Minibinder design against a Sphingomonadales transporter

The target is a transporter from Sphingomonadales, and the sequence used may be a single domain of it. The site lay mostly across its beta strands and the loops joining them. It combined a hydrophobic patch of leucine, valine and aromatic side chains with charged and polar surroundings.

Target sequence: MKRMIAGPLALTVLAVPQAVAAQDYVQIAAGVDYSSGDYGEDVDTDFLAIPVTAKVQSGDFNIRVTIPYLDVTGPADVIPGDGGVRGNNNAAEISSRSGLGDVIVAATYSLGVSDSTFFDVTGKVKLPTASTEKALGTGTTDITLQGELLQVFGNVSAAVRGGRRFNGSSDEFALQDVWLAGAGAYAVLGDTTVGLDYDWRDGSLPTAPNRSEVTGSLTQKLSDALRLQGYAYTGLADGSPDIGGGAQILYRFGQ

Starting binder, 64 residues in four helices: MTDADFKKFAKEYKEYAASKGLSSYAASNLDYLYEALARFKGLDPNDPELRRAFGRYWYRQFRA

A model of the two together, with the target as the first chain:
């Protein structure tokens, strides 16, 4: 679920840097994310997500809440996010399901290591708000702790990140804790920021394939209050979608 | 110097640069932007406390 549905979330909170007013503010972002992949099966699963994110920035601290709406078309044993696959042919004929996804709450504190080097500490909680009966979630809570170091070289910057996610388990899904790692490079070109990100994660079950994705992105600042973002990604491992992409509108109140 | 001051300076400098036909992409470089803003405001670009304050301001803008 996180990578397939969290694509907009990951890009909203972690993936594409953008010019940000450095005063306290509230931001609302809304977007679409579409991905498709077979995940090692014979039939593609298509994920559509419509996330809405509210962010409050206060000094070096921010908190974000993301509420996604999901529309999934494919075998019912392919569950959004990290819930794994239930190989039940009786459910394989159900083709389309939609509803509320798992709500994500995230908080970040930023540290200036030097005048050009910065470190972010992030905590996330995934709440099990998605319907398990519709196979839209695993019914479990996840907690993630992540660090990210960013170095600026003029108009270009590079980041490395690492973290651990503690997956909740249930009778249906005996999920394991996973490591996260990634890197990014970003360039600011006037009011345009372009980014390239690599993200890797362990499979959520001992036998599940790893997830590995490359994302390209573009963020356009249209005003102090308004930004548009577009992105596309491709999976490099069986645990990831084959292809996906999305777009967001980001609006800051009081700008 | 506050973040609001730096934001105002950056906006004023961008308008000035546009009025002179200067490239907007020079303002994308952190070090060049800092030096330009400091000189535009009549401040010492070699002041380490000023440079550090600007770096923190920029980073808060850079991250979503």
């Amino acid at each position: 679920m996180k990578r397939m549905i969290a694509g907009p979330l990951a890009l909203t909170v972690l993936a594409v840097p953008q010019a940000v007013a450095a005063q306290d503010y509230v931001q609302i972002a809304a977007g679409v994310d579409y991905s498709s992949g077979d995940y090692g099966e014979d039939v593609d699963t298509d994920f559509l997500a419509i996330p809405v994110t509210a962010k409050v920035q206060s000094g070096d601290f921010n908190i974000r809440v993301t509420i996604p709406y999901l529309d999934v078309t494919g075998p019912a044993d392919v569950i959004p996010g990290d819930g794994g696959v239930r190989g039940n042919n009786n459910a394989a004929e159900i083709s389309s399901r939609s509803g509320l996804g798992d709500v994500i709450v995230a908080a970040t504190y930023s540290l200036g290591v030097s005048d050009s080097t910065f470190f972010d500490v992030t905590g996330k909680v995934k709440l099990p708000t998605a319907s398990t009966e519709k196979a839209l979630g695993t019914g479990t809570t996840d907690i993630t702790l992540q660090g990210e170091l960013l170095q600026v070289f003029g108009n270009v910057s590079a980041a490395v990140r690492g973290g651990r996610r503690f997956n909740g388990s249930s009778d249906e899904f005996a999920l394991q804790d996973v490591w996260l790692a990634g890197a990014g490079a970003y360039a600011v070109l006037g009011d345009t920021t372009v980014g390239l990100d690599y993200d890797w994660r362990d499979g959520s079950l001992p036998t599940a394939p790893n997830r590995s994705e490359v994302t390209g992105s573009l963020t356009q600042k249209l005003s102090d209050a308004l930004r548009l973002q577009g992105y596309a990604y491709t999976g490099l491992a069986d645990g990831s979608p084959d292809i996906g992409g999305g777009a967001q509108i980001l609006y800051r109140f009081g700008q | 110097m506050t973040d609001a001051d730096f934001k105002k300076f950056a906006k004023e400098y961008k308008e000035y640069a546009a009025s002179k036909g200067l490239s907007s992409y020079a303002a994308s470089n952190l070090d060049y932007l800092y030096e330009a803003l400091a000189r535009f405001k009549g401040l010492d670009p070699n002041d380490p406390e000023l440079r550090r304050a600007f770096g923190r301001y920029w980073y808060r803008q850079f991250r979503a």

All structures and changes in binding described here came from computer prediction, and none was measured at the bench.

At the start, the binder's helix 4 laid Trp58, Tyr59 and Phe62 over the patch, which included target Phe118, Leu150, Val152, Tyr186 and Val188. Binder Ser28 and Leu30 hydrogen-bonded to the backbone along its edge. Each variant was compared with the baseline, the best design up to that point.

Variant 1. Q61L replaced a glutamine in the binder's helix 4 that rested against target Val20. The variant ranked worse and was dropped. The binder could no longer be placed reliably, so no new contacts could be read. Leucine might have seemed a natural partner for valine, but the position may have needed a polar side chain.

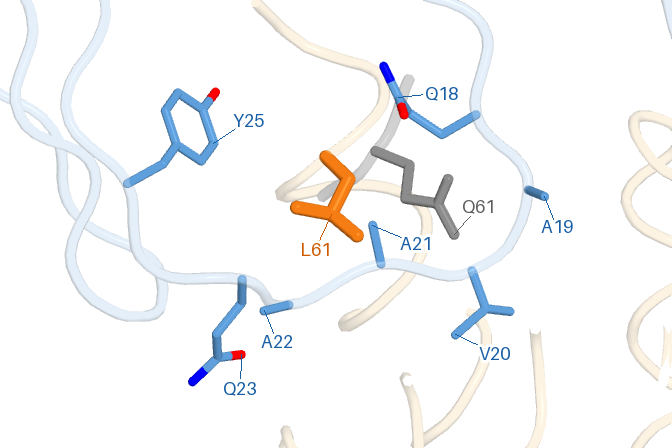
Q61L beside target Val20, Gln23 and Tyr25, with the old side chain in gray, the new one in orange and target residues in blue. In every panel, a dashed line is a polar contact in that particular model; the description keeps to bonds found in a majority of the models.

Variant 2. K7D/R51H changed binder Lys7 in helix 1, which hydrogen-bonded to target Gln255, and binder Arg51 in helix 4, which lay against target Asp115. The pair was predicted to diminish binding, and the baseline stood. No dependable binding mode emerged. Both changes removed positive charge, a plausible cost at a site with several acidic residues, but their effects could not be separated.

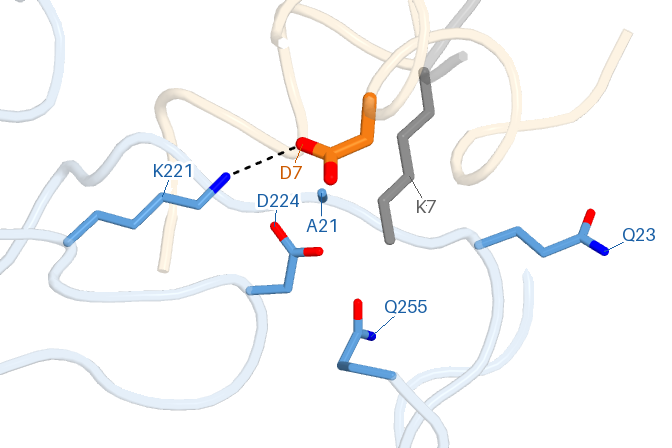
K7D with target Lys221, Asp224 and Gln255.

Variant 3. Y25I exchanged a tyrosine in the binder's helix 2 that contacted target Leu189. This was a better predicted binder and became the baseline. Ile25 kept that contact and added a hydrogen bond from its backbone to target Asn155. Elsewhere, binder Tyr34 met target Asp115 and bonded to its backbone, while binder Arg56 lost its salt bridge to target Asp60. The smaller hydrophobic side chain may have let the binder settle closer to these loops.

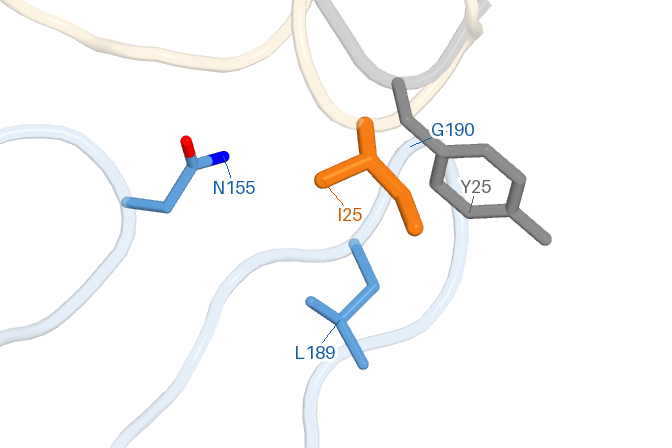
Y25I near target Asn155, Leu189 and Gly190.

Variant 4. G55A/R56K altered neighbours in helix 4. Binder Gly55 grazed target Asp115 and Phe118, and binder Arg56 lay against target Gly112. Although chemically modest, the changes were predicted to be highly damaging and were discarded. The binder's position became uncertain. An added methyl group may have crowded the spot where the helix passed close to the target, but alanine was never tested alone.

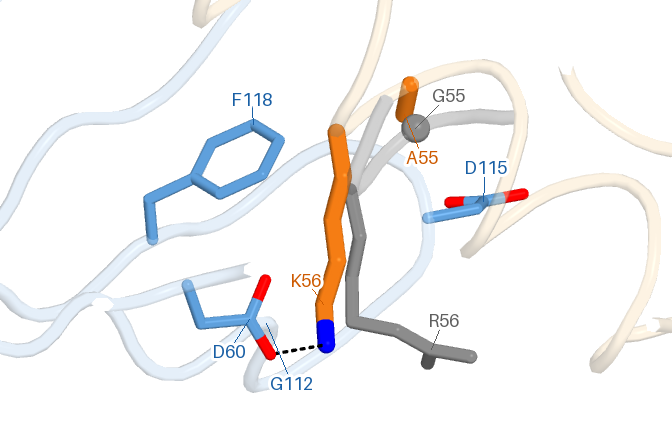
G55A/R56K with target Asp60, Gly112, Asp115 and Phe118.

Variant 5. F62N removed a binder ring that contacted target Pro17, Leu150, Tyr186 and Val188, at a position whose backbone bonded to that of target Gln18. It ranked worse and was not kept. Asn62 reached only Val188, and binder Trp58 shifted from target Phe118 toward Val188. Binder Arg56 regained its salt bridge, but a small polar amide was probably poor cover for the hydrophobic patch.

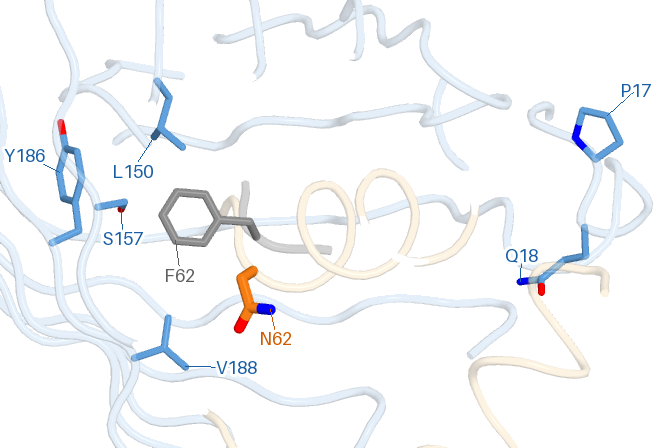
F62N among target Pro17, Leu150, Tyr186 and Val188.

Variant 6. Y59R replaced binder Tyr59, which sat on target Ser110, Phe118, Asp120 and Leu150 and hydrogen-bonded to Asp120. The change was predicted to destabilize the complex severely, so tyrosine stayed. The prediction gave no trustworthy arrangement of the two chains. Tyrosine offered a ring for the nonpolar residues and a hydroxyl for the acid, a combination that arginine presumably could not match.

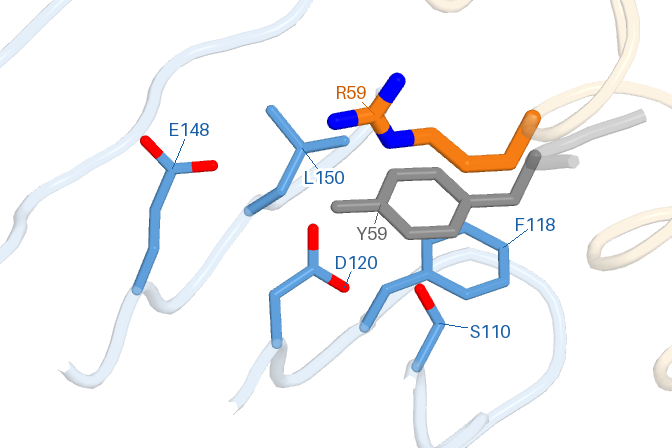
Y59R facing target Ser110, Phe118, Asp120 and Leu150.

Variant 7. L30P changed a leucine in the binder's helix 3 that touched target Val152 and shared a backbone hydrogen bond with target Gly154. The result was a far poorer predicted binder, and it was set aside. It had no well-defined placement on the target. Proline lacks a backbone NH and restricts backbone shape, so it likely disrupted the pairing with Gly154.

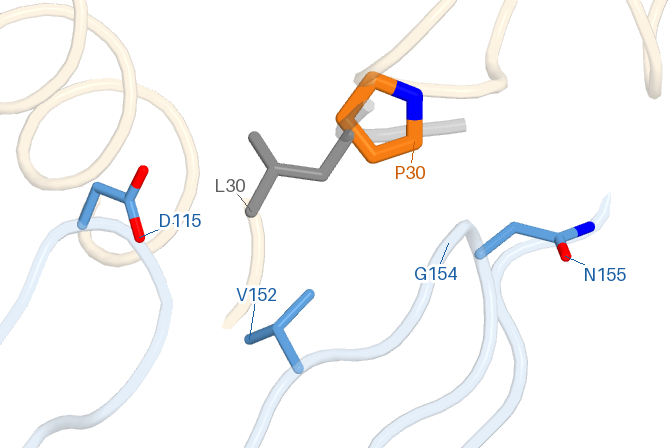
L30P next to target Val152, Gly154 and Asn155.

Variant 8. S24A/A64L changed binder Ser24 in helix 2, which only brushed target Gly190, and the binder's C-terminal Ala64, whose backbone bonded to target Gln27 and Lys55. The pair was predicted to boost binding greatly and formed the new baseline. Ala24 settled on target Leu189, while Leu64 kept the Lys55 bond and reached target Thr219 and Leu250. Binder Gln61 gained a backbone bond to target Arg252, and binder Arg56 again paired with target Asp60. Added nonpolar contact at both positions probably helped, though neither change was tested separately.

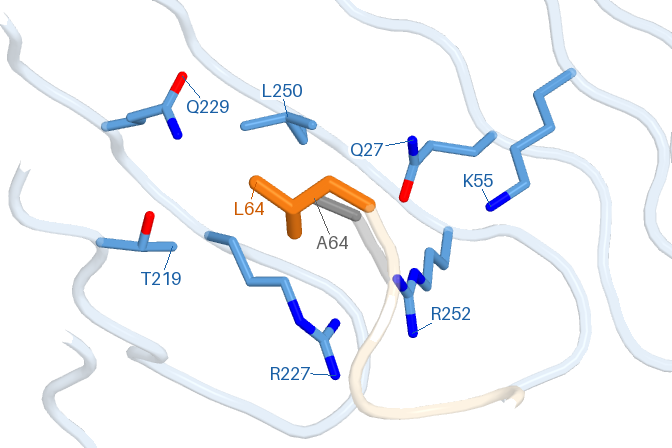
A64L with target Gln27, Lys55, Thr219 and Leu250.

Variant 9. Q61E put a negative charge on binder Gln61, whose backbone now bonded to target Arg252. The variant ranked worse, leaving the baseline unchanged. Glu61 nevertheless kept that bond and formed salt bridges with target Arg227 and Arg252. Meanwhile, binder Ala24 lost target Leu189, and binder Ser28 lost its packing against target Val188. The new charge pairs may not have repaid those losses or the cost of stripping water from a carboxylate.

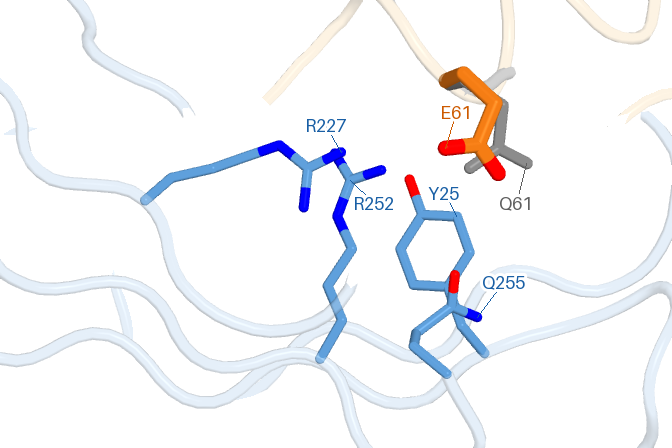
Q61E near target Arg227 and Arg252.

Variant 10. F62N was tried on the newer baseline, where binder Phe62 rested on target Tyr186 and Val188. It was predicted to diminish binding sharply and was rejected. Asn62 held no lasting contact, binder Trp58 left target Phe118, and binder Ala24 left target Leu189. This suggested that the ring also helped seat other parts of the binder.

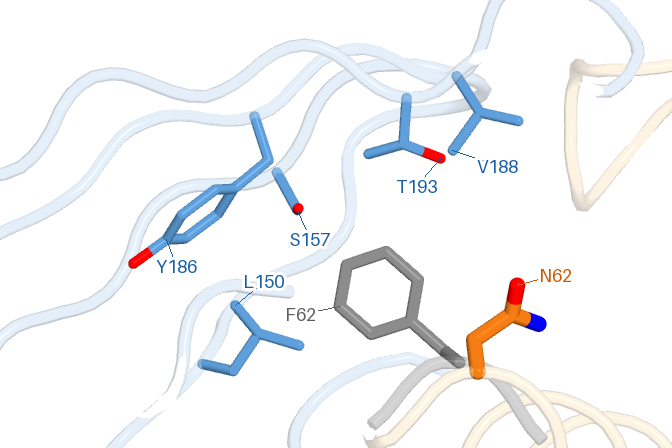
F62N with target Leu150, Tyr186 and Val188.

Variant 11. Y59R was also revisited, with binder Tyr59 lying on target Ser110 and Phe118 and bonding to target Asp120. It ranked far worse and was not adopted. Arg59 made a salt bridge to Asp120 and touched target Phe118 and Leu150, but the binder shifted. Its Ala24, Ser28 and Tyr34 lost contacts with target Leu189, Val188 and Asp115, respectively. Satisfying the acid apparently did not replace the fit of the flat ring.

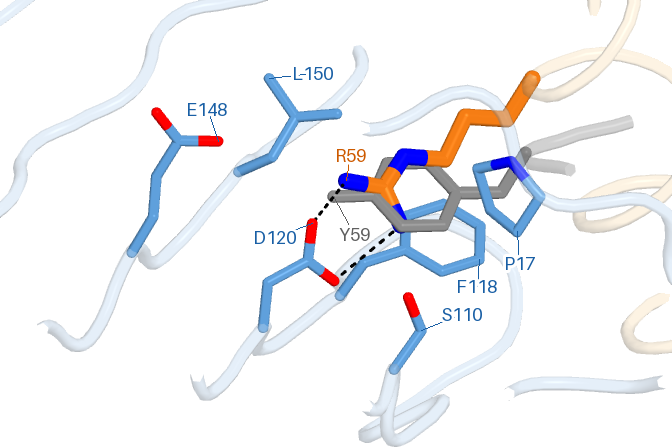
Y59R beside target Phe118, Asp120 and Leu150.

Variant 12. R56K/Q61E changed binder Arg56, which paired with target Asp60 and touched target Gly112, along with binder Gln61, backbone-bonded to target Arg252. Together they were predicted to be very damaging, and neither was kept. Lys56 preserved the salt bridge but lost Gly112, and Glu61 paired with target Arg227 but lost Arg252. Binder Trp58 also came off target Phe118. Q61E alone had cost less, so lysine probably added to the penalty, perhaps because it lacks arginine's broad, flat end group.

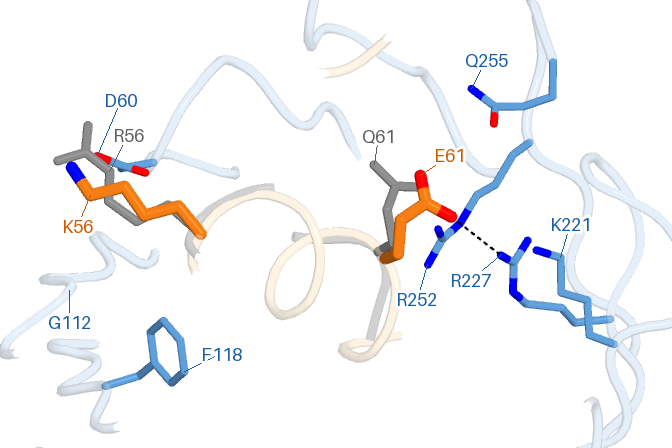
R56K/Q61E with target Asp60, Gly112, Arg227 and Arg252.

Variant 13. S28R/L30P altered two binder residues that bonded to the target's backbone: Ser28 at Val188 and Gly190, and Leu30 at Gly154. The variant was a much poorer predicted binder and went no further. Arg28 merely leaned on Gly190, Pro30 skimmed its loop, and those hydrogen bonds were gone. Binder Tyr34 also lost target Asp115. Proline had already been costly alone, so arginine's share was unclear.

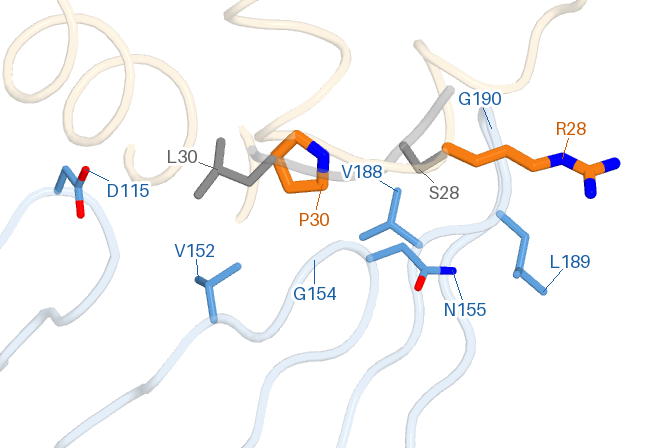
S28R/L30P near target Val152, Gly154, Val188 and Gly190.

Variant 14. S28M changed only binder Ser28, which touched target Val188 and bonded to the backbone there and at Gly190. The prediction was a strongly destabilized complex, and serine was retained. Met28 made only glancing contacts, while binder Ala24 and Tyr34 lost their partners. A small hydroxyl probably suited this close approach to the backbone, whereas methionine added bulk and could not make the same bonds.

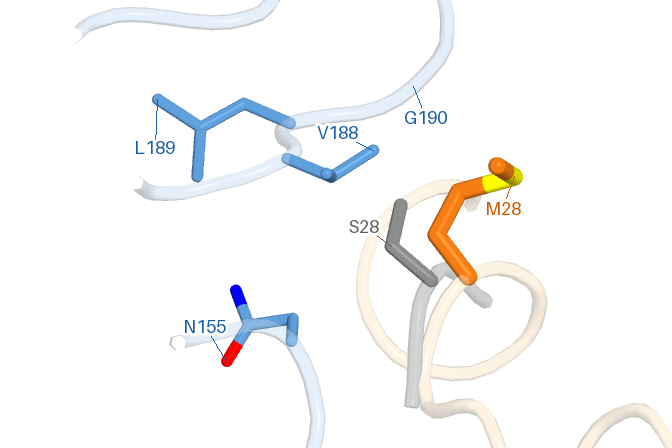
S28M with target Asn155, Val188 and Gly190.

Variant 15. F62Q replaced binder Phe62, on target Tyr186 and Val188, with an amide longer than asparagine. It ranked worse and was dropped. Gln62 scarcely reached the target, binder Trp58 lost target Phe118, and binder Arg56 lost its salt bridge. The penalty was smaller than for asparagine on this baseline, but neither amide seemed able to supply the ring's nonpolar surface.

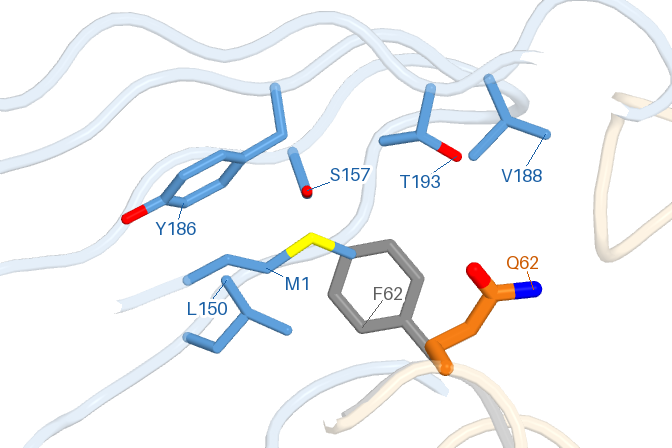
F62Q near target Tyr186, Val188 and Thr193.

Variant 16. R60Y/L64I changed binder Arg60, salt-bridged to target Asp24 and Asp60, and binder Leu64, which touched target Thr219 and Leu250 and bonded to target Lys55. Predicted binding was greatly diminished, so the baseline stood. Tyr60 hydrogen-bonded to Asp60 but could form neither salt bridge. Ile64 kept Leu250, lost Thr219, and moved its backbone bond to target Gln27. Either the lost charge or isoleucine's different branching could have been responsible.

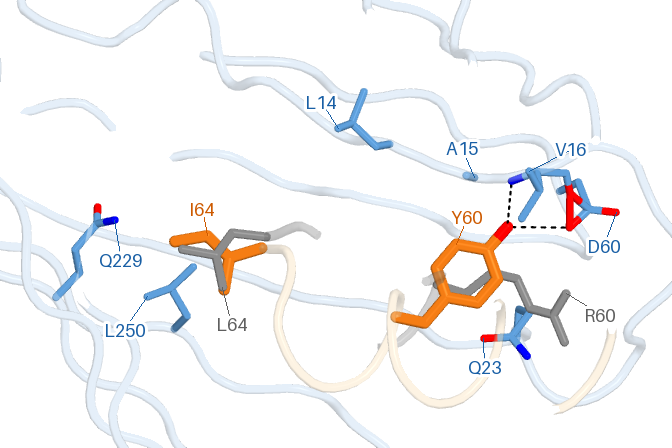
R60Y/L64I with target Gln23, Asp60 and Leu250.

Variant 17. R63K/L64E changed the binder's last two residues. Its Arg63 formed salt bridges with target Asp120 and Glu148, and its Leu64 lay on target Thr219 and Leu250. The variant ranked far worse and was discarded. No reliable docking remained. Lysine may have spanned the two acids less well, and glutamate put a charge against nonpolar surface, but their contributions were not separated.

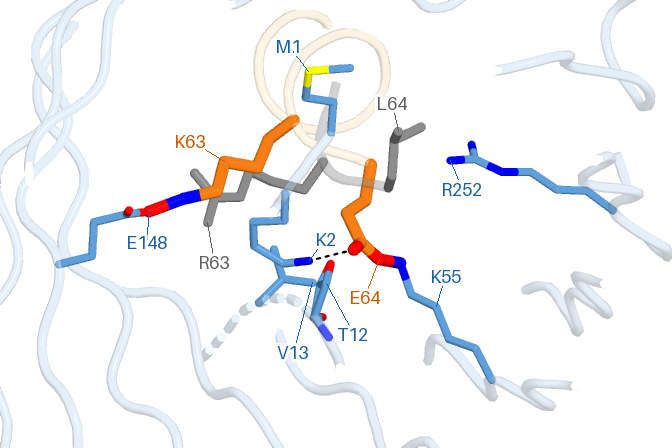
R63K/L64E with target Lys55, Glu148 and Arg252.

Variant 18. P48K replaced a proline early in the binder's helix 4 that had no persistent contact with the target. The change was predicted to be advantageous and was carried forward. Lys48 stayed clear of the target too, but binder Arg52 gained contact with target Asp115, and binder Ile25 with target Asn155. The contacts did not directly explain the gain. A subtly repositioned helix or extra positive charge might have contributed.

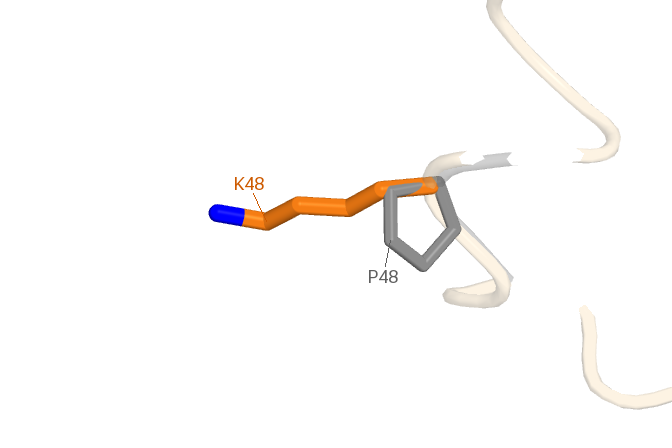
P48K, with no target residue near enough to be drawn.

Variant 18 was the best design overall, carrying S24A/Y25I/P48K/A64L. It ranked far better than the start, and its interface was predicted with confidence.

Final binder: MTDADFKKFAKEYKEYAASKGLSAIAASNLDYLYEALARFKGLDPNDKELRRAFGRYWYRQFRL

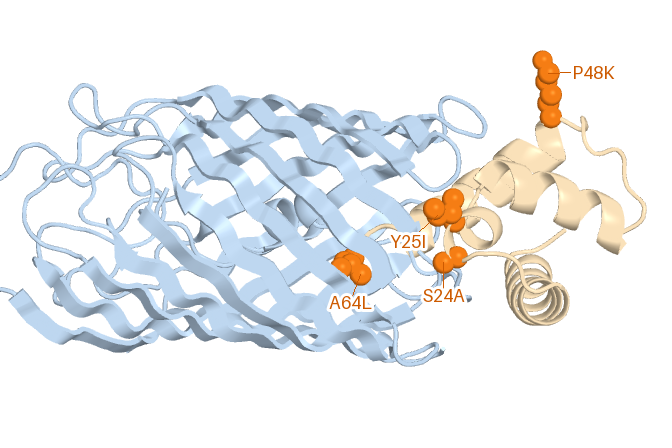
The final complex, with the target in pale blue, the binder in pale orange and side chains that differ from the start as orange spheres.

The predictions favored aromatic cover for the target's hydrophobic patch, with binder Tyr59 on target Phe118 and Leu150 and bonded to Asp120, and binder Phe62 on target Tyr186. Binder Trp58 lay alongside them but was never varied. At the edge, they favored a small hydroxyl at binder position 28 and a leucine able to pair its backbone at position 30. Compact nonpolar residues suited binder positions 24 and 25 near target Leu189, as did leucine at position 64 against target Thr219 and Leu250, although 24 and 64 improved only as a pair.

Around this core, the predictions favored neutral glutamine at binder position 61 and lysine over proline at 48. They also supported keeping binder Gly55 and the arginines at 51, 56, 60 and 63 near the target's acidic residues, though these were only tested in double changes. The changes to avoid were amides at binder position 62, arginine at 59, bulk at 28, proline at 30, and leucine or glutamate at 61. New salt bridges did not improve predicted binding in the variants where they came with lost packing elsewhere.